The starting design is a 70-residue minibinder with two helices, and prediction finds no dependable way to seat it on its target, the small subunit of bacterial exodeoxyribonuclease 7.

Target sequence: MPKSTRFEDALGELESIVKSLESGDPSLEQSLEQFERGVSLARFCQQSLKEAEQKVQILMDDKDVETLEAFDESSE

Starting design: SSEKNIKKLKELIKIYDKVQKLAKKEAKKVKEEVNSEGSSVSEIRKGFAKILKIKLISIIIKAMIISIQQ

Computed backbone of the complex, before any changes:
């Protein structure tokens, strides 16, 4: 399953949890459970973004390496 | 457009740093409220919502930063 789809689903669920907590409907125990879920979702999103950020840096470096590969691949 | 993107990126990074600091401050505040004699459930719930909202904003900003870098 694509990570971007799971990332968007996690953001949606996180937003829903925020709205639920703001509504005042959950009990204290339900609020703790939703908060724990929200923290887990946020952690997943943050990790997904960290991985995406690392890929962007690699792609930027690959463009520089690709240019170097056109002239002098690894042998220089 | 490249210069516009760089300016936008710098601005977003500044906002991201501020949001991260705010998230830490709010998390500390809520931990103290939870550990104290359980005052209002409403106040604790509002604190949870605020922490998650700040984290959500931080995630969105980080995603925008990465999108501009692409």
């Amino acid at each position: 399953m694509p990570k971007s789809t799971r990332f968007e689903d996690a953001l949606g669920e996180l937003e829903s949890i925020v709205k639920s907590l703001e509504s005042g409907d959950p009990s204290l125990e339900q609020s703790l459970e939703q908060f724990e879920r929200g923290v887990s979702l946020a952690r997943f999103c943050q990790q997904s973004l960290k991985e995406a950020e690392q890929k962007v840096q690699i792609l930027m470096d690959d463009k520089d390496v690709e240019t170097l590969e056109a002239f002098d691949e690894s042998s220089e | 457009s490249s210069e516009k993107n760089i300016k936008k990126l710098k601005e977003l990074i500044k906002i991201y740093d501020k949001v991260q600091k705010l998230a830490k401050k709010e998390a500390k505040k809520v931990k103290e409220e939870v550990n104290s004699e359980g005052s209002s459930v409403s106040e604790i719930r509002k604190g949870f919502a605020k922490i998650l909202k700040i984290k959500l904003i931080s995630i969105i900003i980080k995603a925008m930063i990465i999108s501009i870098q692409q």

Every structure and binding verdict here is computed rather than measured. Each mutation is made in the binder, and each mutant is compared with the parent sequence, the best design so far.

Problem: Arg45 goes to His and Leu52 to Tyr, both in the second helix and without reliable contacts. Do these mutations leave binding intact?

Solution: No, they impair predicted binding. The mutant cannot be placed reliably either, so contacts offer no explanation.

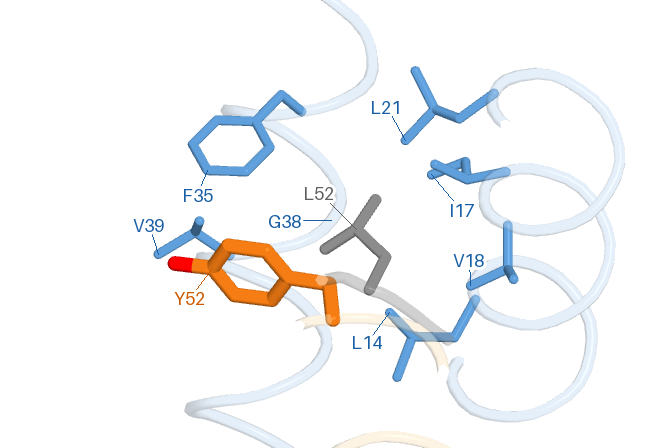
Leu52 to Tyr, with the old side chain gray, the new one orange, and target residues including Leu14, Val18 and Phe35 blue. Each close-up shows one of several predicted models, with close polar atoms joined by dashes; the text follows the consensus of the predictions, so the two can differ.

Problem: Lys55 and Ile59, further along that helix, also lack assignable partners. Does changing Lys55 to Met and Ile59 to Ala make a better binder?

Solution: No, a worse one is predicted. Its position remains uncertain, and neither mutation can be blamed alone.

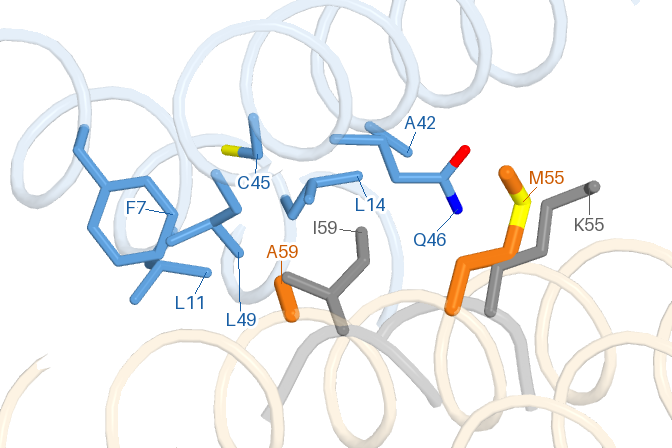
Ile59 to Ala and Lys55 to Met, with target Phe7, Leu11, Ala42 and Gln46.

Problem: Which direction does affinity move with Leu52 to Trp and Ile66 to Val, again at second-helix positions without established contacts?

Solution: Downward, by prediction. Enlarging one hydrophobic side chain and trimming another yields no trustworthy complex to interpret.

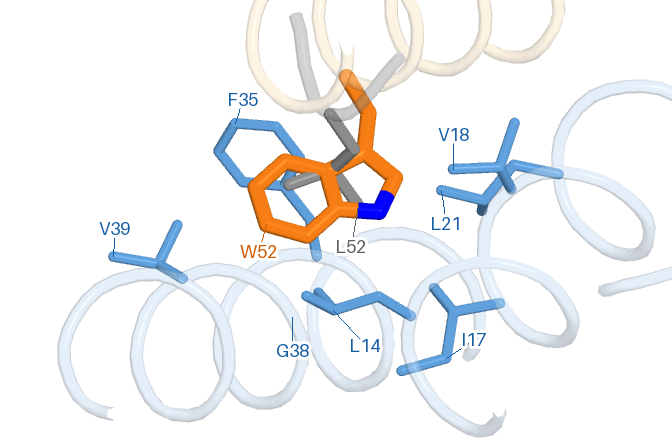
Leu52 to Trp, with target Leu14, Val18, Phe35 and Val39.

Problem: Ile60, in the second helix, has no known partner. Does changing it to polar Gln leave binding intact?

Solution: Yes, and predicted binding improves greatly, making this the parent sequence. The binder now takes a definite position, although Gln60 only grazes target Leu11. Removing one hydrophobic group from a very greasy helix may help single out one binding face.

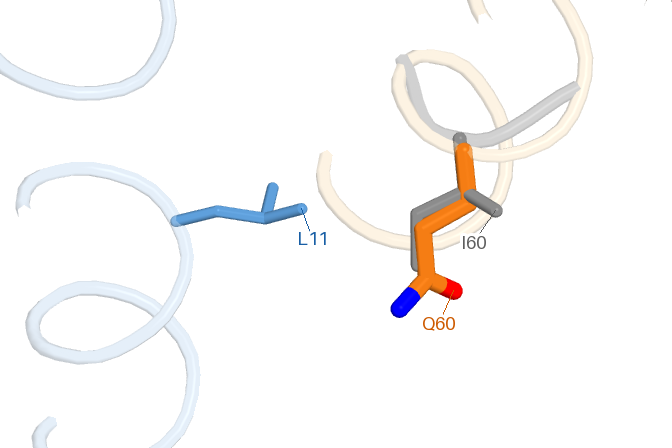
Ile60 to Gln beside target Leu11, with the old binder superimposed on the new pose.

Problem: Ala27, in the first helix, makes no lasting contact, while Phe48, in the second, rests against target Ser31, Leu32 and Phe35. Do Ala27 to Gly and Phe48 to Ile make a better binder?

Solution: No, it is modelled as about the same, and the parent sequence stays. Gly27 remains unengaged, and Ile48 keeps target Ser31 and Phe35 but loses Leu32. The aromatic ring seems dispensable.

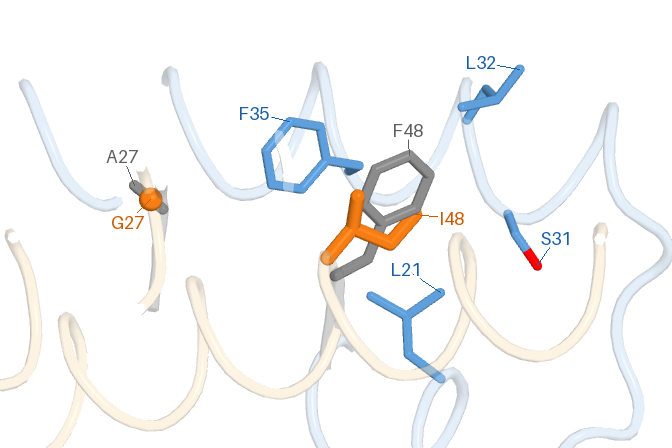
Phe48 to Ile and Ala27 to Gly, with target Leu21, Ser31, Leu32 and Phe35.

Problem: Midway along the second helix, Lys53 touches target Val18 and forms a salt bridge with Glu22, while Lys55 lies against target Ala42. Which way does affinity move with Lys53 to Arg and Lys55 to Leu?

Solution: Upward in the prediction, and both are carried forward. They keep the same partners, but the binder shifts, losing Arg45's hydrogen bond to target Ser31 and Gln69's contact with target Val56. Arginine may pair better with the carboxylate, or leucine may better suit the nonpolar alanine; this mutant cannot separate the two.

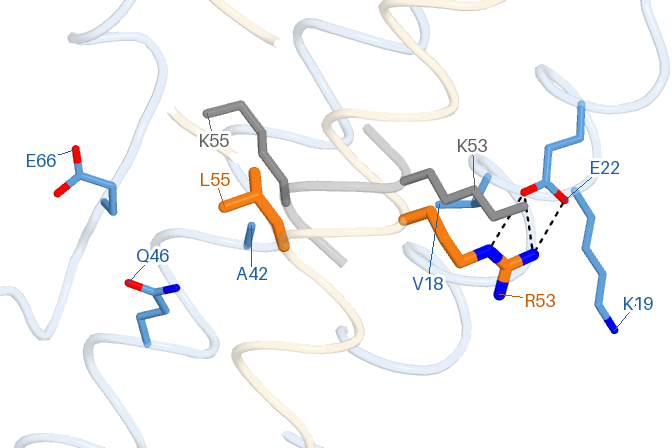
Lys53 to Arg and Lys55 to Leu, with target Val18, Glu22 and Ala42.

Problem: First-helix Gln20 has no regular partner, and Gln69, near the binder's end, touches target Ile58. Do Gln20 to Glu and Gln69 to Met leave binding intact?

Solution: Yes, predicted binding is essentially untouched, and neither is kept. Glu20 finds no partner, and Met69 moves to target Val56, apparently an even trade between nonpolar neighbors.

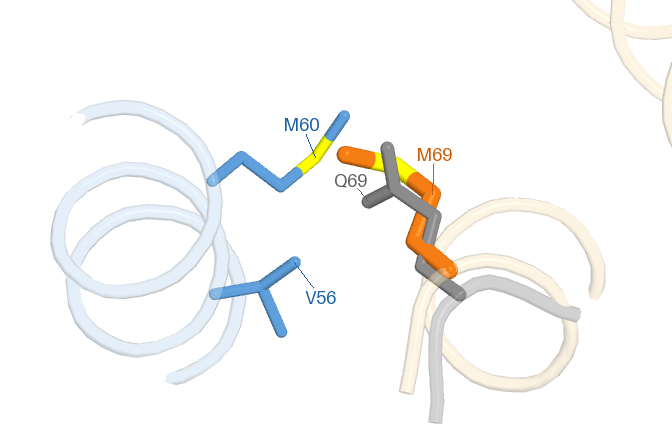
Gln69 to Met, with target Val56 and Met60.

Problem: First-helix Lys24 lacks a consistent contact, while Ile66 leans on target Leu49 and Glu53. Do Lys24 to Tyr and Ile66 to Val make a better binder?

Solution: No, the prediction is much the same, so the parent sequence stands. The binder shifts, Tyr24 stays unengaged, and Val66 just brushes target Leu49, Ala52 and Glu53. Lighter packing here seems tolerable.

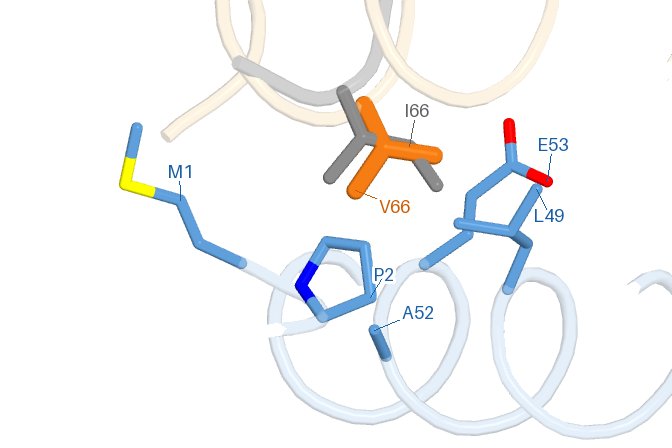
Ile66 to Val, with target Leu49, Ala52 and Glu53.

Problem: Ile59 nestles among target Phe7, Leu11, Ala42, Cys45 and Gln46, and Gln69 meets target Ile58. Where does affinity go with Ile59 to Val and Gln69 to Leu?

Solution: Downward, as computed. Val59 loses target Ala42, while Leu69 switches to target Val56 and Met60. Valine may underfill this largely hydrophobic site, which would fit the earlier alanine result, though neither was tested alone.

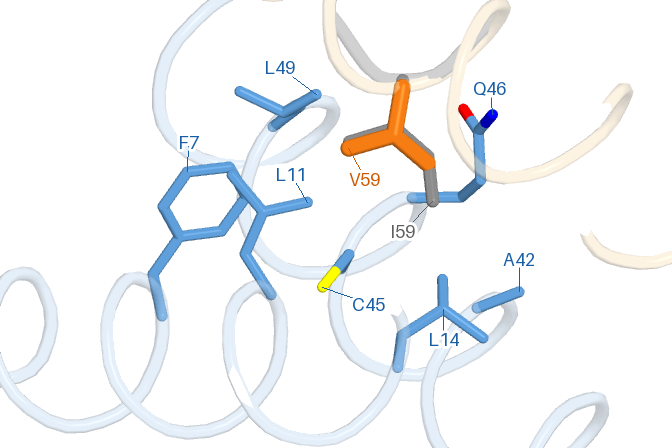
Ile59 to Val, with target Phe7, Leu11, Ala42, Cys45 and Gln46.

Problem: First-helix Leu9 has no lasting contact, and Phe48 still meets target Ser31, Leu32 and Phe35. Do Leu9 to Ile and Phe48 to Pro leave binding intact?

Solution: No, predicted binding is severely impaired. Ile9 stays unengaged, and Pro48 retains only target Phe35. Binder Leu52 loses target Leu14, and binder Arg45 trades target Gly24 for Leu28. Proline cannot donate a backbone hydrogen bond and probably distorts the binding helix.

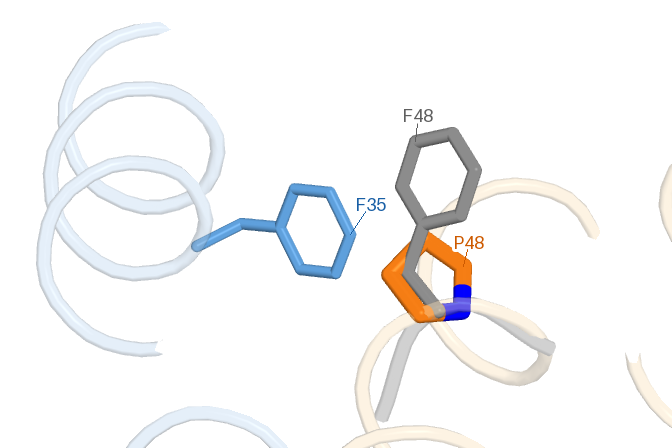
Phe48 to Pro, with target Phe35.

Problem: Leu52 sits against target Leu14, Phe35, Gly38 and Val39, and Leu55 against target Ala42. Do Leu52 to Arg and Leu55 to Gln make a better binder?

Solution: No, a far worse one is predicted, with no dependable placement left. Pushing arginine's charge into a hydrophobic patch is the likely cause, although the glutamine may contribute.

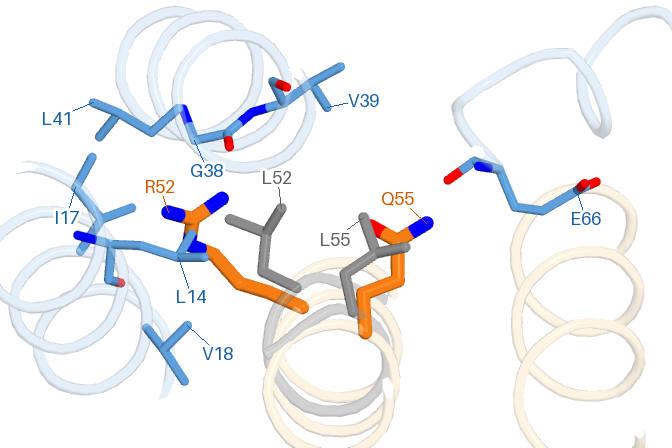
Leu52 to Arg and Leu55 to Gln, with target Leu14, Val18, Gly38 and Val39.

Problem: Tyr16, in the first helix, lightly touches target Asp64. Which direction does affinity move with Tyr16 to Lys?

Solution: Downward in the model. Lys16 forms no lasting contact, despite its complementary charge. The binder shifts, and its Gln69 gains target Val56 and Met60. Tyrosine's bulk may help seat the first helix, but its faint contact explains little.

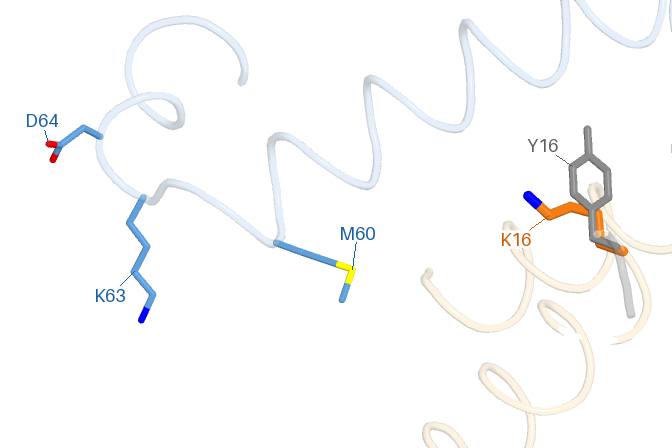
Tyr16 to Lys, with target Met60, Lys63 and Asp64.

Problem: Ile66 contacts target Leu49 and Glu53, and Gln69 contacts target Ile58. Does combining Ile66 to Val with Gln69 to Met leave binding intact?

Solution: Yes, it is predicted to be essentially unchanged, and neither is adopted. Val66 keeps only target Glu53, and Met69 again finds target Val56. This end of the helix appears fairly forgiving.

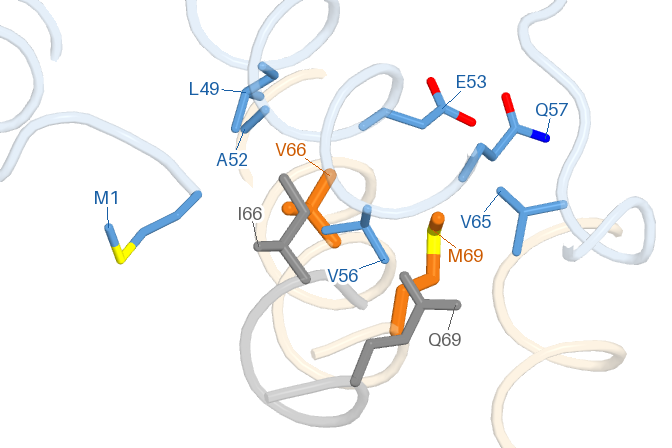
Ile66 to Val and Gln69 to Met, with target Leu49, Glu53 and Val56.

Problem: Leu55 rests on target Ala42, while Met64, on the same helix, has no regular partner. Do Leu55 to Thr and Met64 to Glu make a better binder?

Solution: Yes, by prediction they do, and both enter the parent sequence. Thr55 only skims target Ala42 and Gln46, and Glu64 stays unengaged, so contacts hardly explain the gain. Shedding surplus hydrophobic surface may again help.

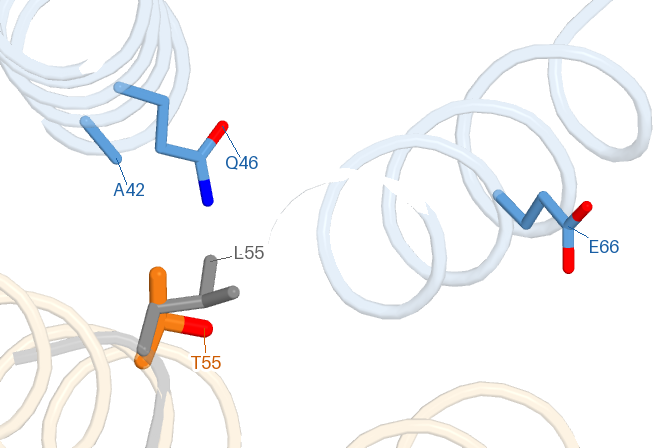
Leu55 to Thr, with target Ala42, Gln46 and Glu66.

Problem: Leu52 still occupies the patch formed by target Leu14, Phe35, Gly38 and Val39. Which way does affinity move with Leu52 to Ile?

Solution: Nowhere; predicted affinity stays about level, and leucine remains. Ile52 touches target Val18, Phe35 and Gly38. Elsewhere in the binder, Phe48 gains target Leu21, Arg53 forms a salt bridge with target Glu15, and Leu56 loses target Leu11. An equally sized aliphatic residue apparently just redistributes the contacts.

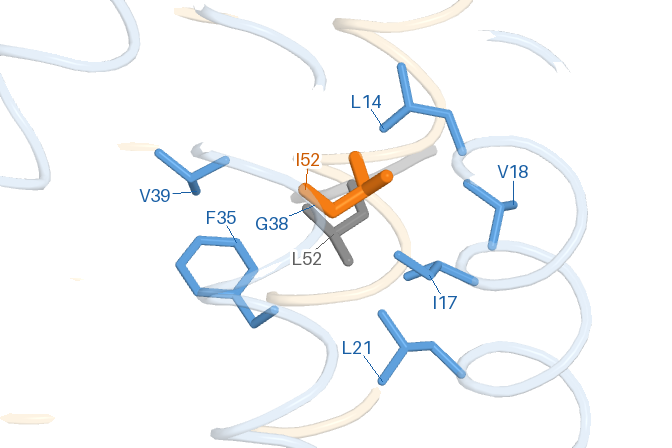
Leu52 to Ile, with target Leu14, Val18, Phe35 and Gly38.

Problem: First-helix Lys18 makes no consistent contact, and Phe48 lies on target Ser31, Leu32 and Phe35. Do Lys18 to Glu and Phe48 to Ile leave binding intact?

Solution: Yes, and they improve predicted binding, so both are kept. Ile48 holds target Ser31 and Phe35, binder Arg45 gains target Leu28, and Glu18 has no partner. Glutamate might ease repulsion within its lysine-rich helix. Ile48 appeared earlier in a neutral pair, but neither mutation has been isolated.

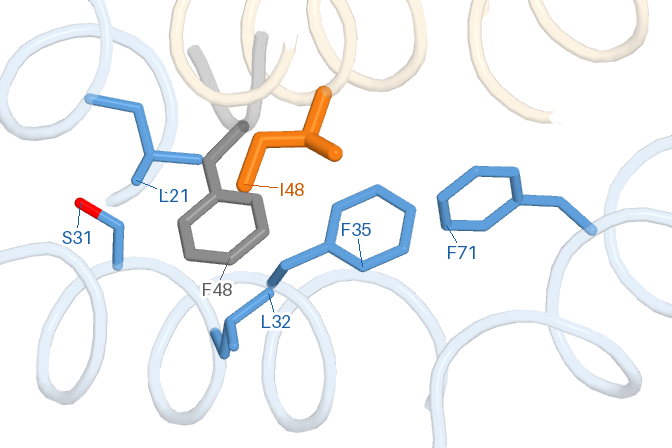
Phe48 to Ile, with target Ser31, Leu32, Phe35 and Phe71.

Problem: Second-helix Gly47 has no lasting contact, while Ile66 now meets target Leu49, Ala52 and Glu53. Do Gly47 to Ala and Ile66 to Val make a better binder?

Solution: No, a much worse one is predicted. Ala47 gains no partner, and Val66 only grazes the same target residues. Binder Ile59 loses target Phe7, while binder Leu56 and Ala63 gain target Val18 and Leu49, respectively. Since Val66 has been tolerated in some other pairs, Ala47 or the combination may disturb the fit, though the contacts do not explain so large a drop.

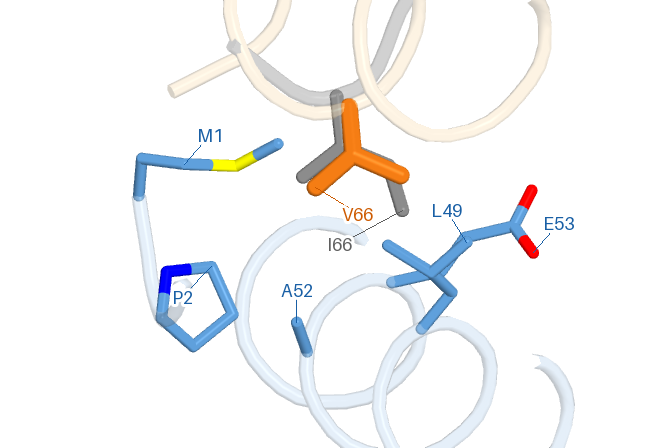
Ile66 to Val, with target Leu49, Ala52 and Glu53.

The best design overall carries Lys18 to Glu, Phe48 to Ile, Lys53 to Arg, Lys55 to Thr, Ile60 to Gln and Met64 to Glu. It is predicted to bind far better than the start, through a confidently modelled interface.

Final sequence: SSEKNIKKLKELIKIYDEVQKLAKKEAKKVKEEVNSEGSSVSEIRKGIAKILRITLISIQIKAEIISIQQ

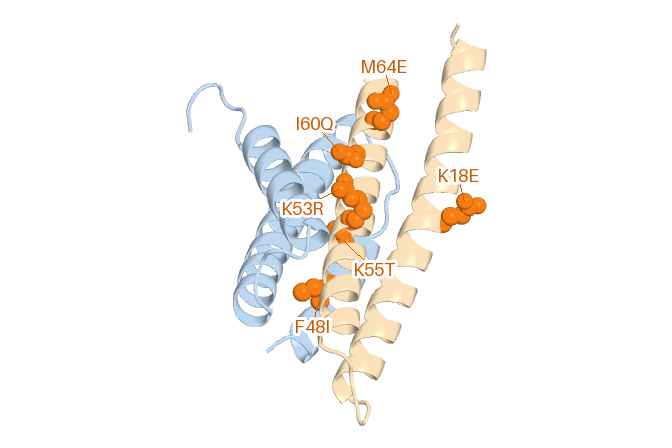
The final complex, with the target pale blue, the binder pale orange, and side chains that differ from the start as orange spheres.

For this target, the predictions favor an unbroken helix bearing an aliphatic stripe. Binder Ile48, Ile51 and Leu52 gather around target Phe35; binder Leu56 meets target Leu11 and Leu14; binder Ile59 fits among target Phe7, Ala42 and Cys45; and binder Ile66 covers target Leu49. Position 48 accepts Phe or Ile, position 52 accepts Leu or Ile, and position 59 appears to need isoleucine's bulk. Ile is the safer choice at 66.

Polar contacts flank the modelled stripe. Binder Arg53 and Lys62 form salt bridges with target Glu22 and Glu53, respectively, and binder Arg45 hydrogen-bonds to the backbone of target Gly24 and Pro26. From the first helix, Tyr16 rests on target Met60 and hydrogen-bonds to target Asp64, and it is preferred over lysine. Beside or away from the stripe, the favored designs carry polar residues at binder positions 55, 60 and 64.

The predictions argue against proline at binder position 48, aromatic or positively charged residues at 52, smaller residues at 59 and possibly alanine at 47, though each of these warnings comes from paired mutations.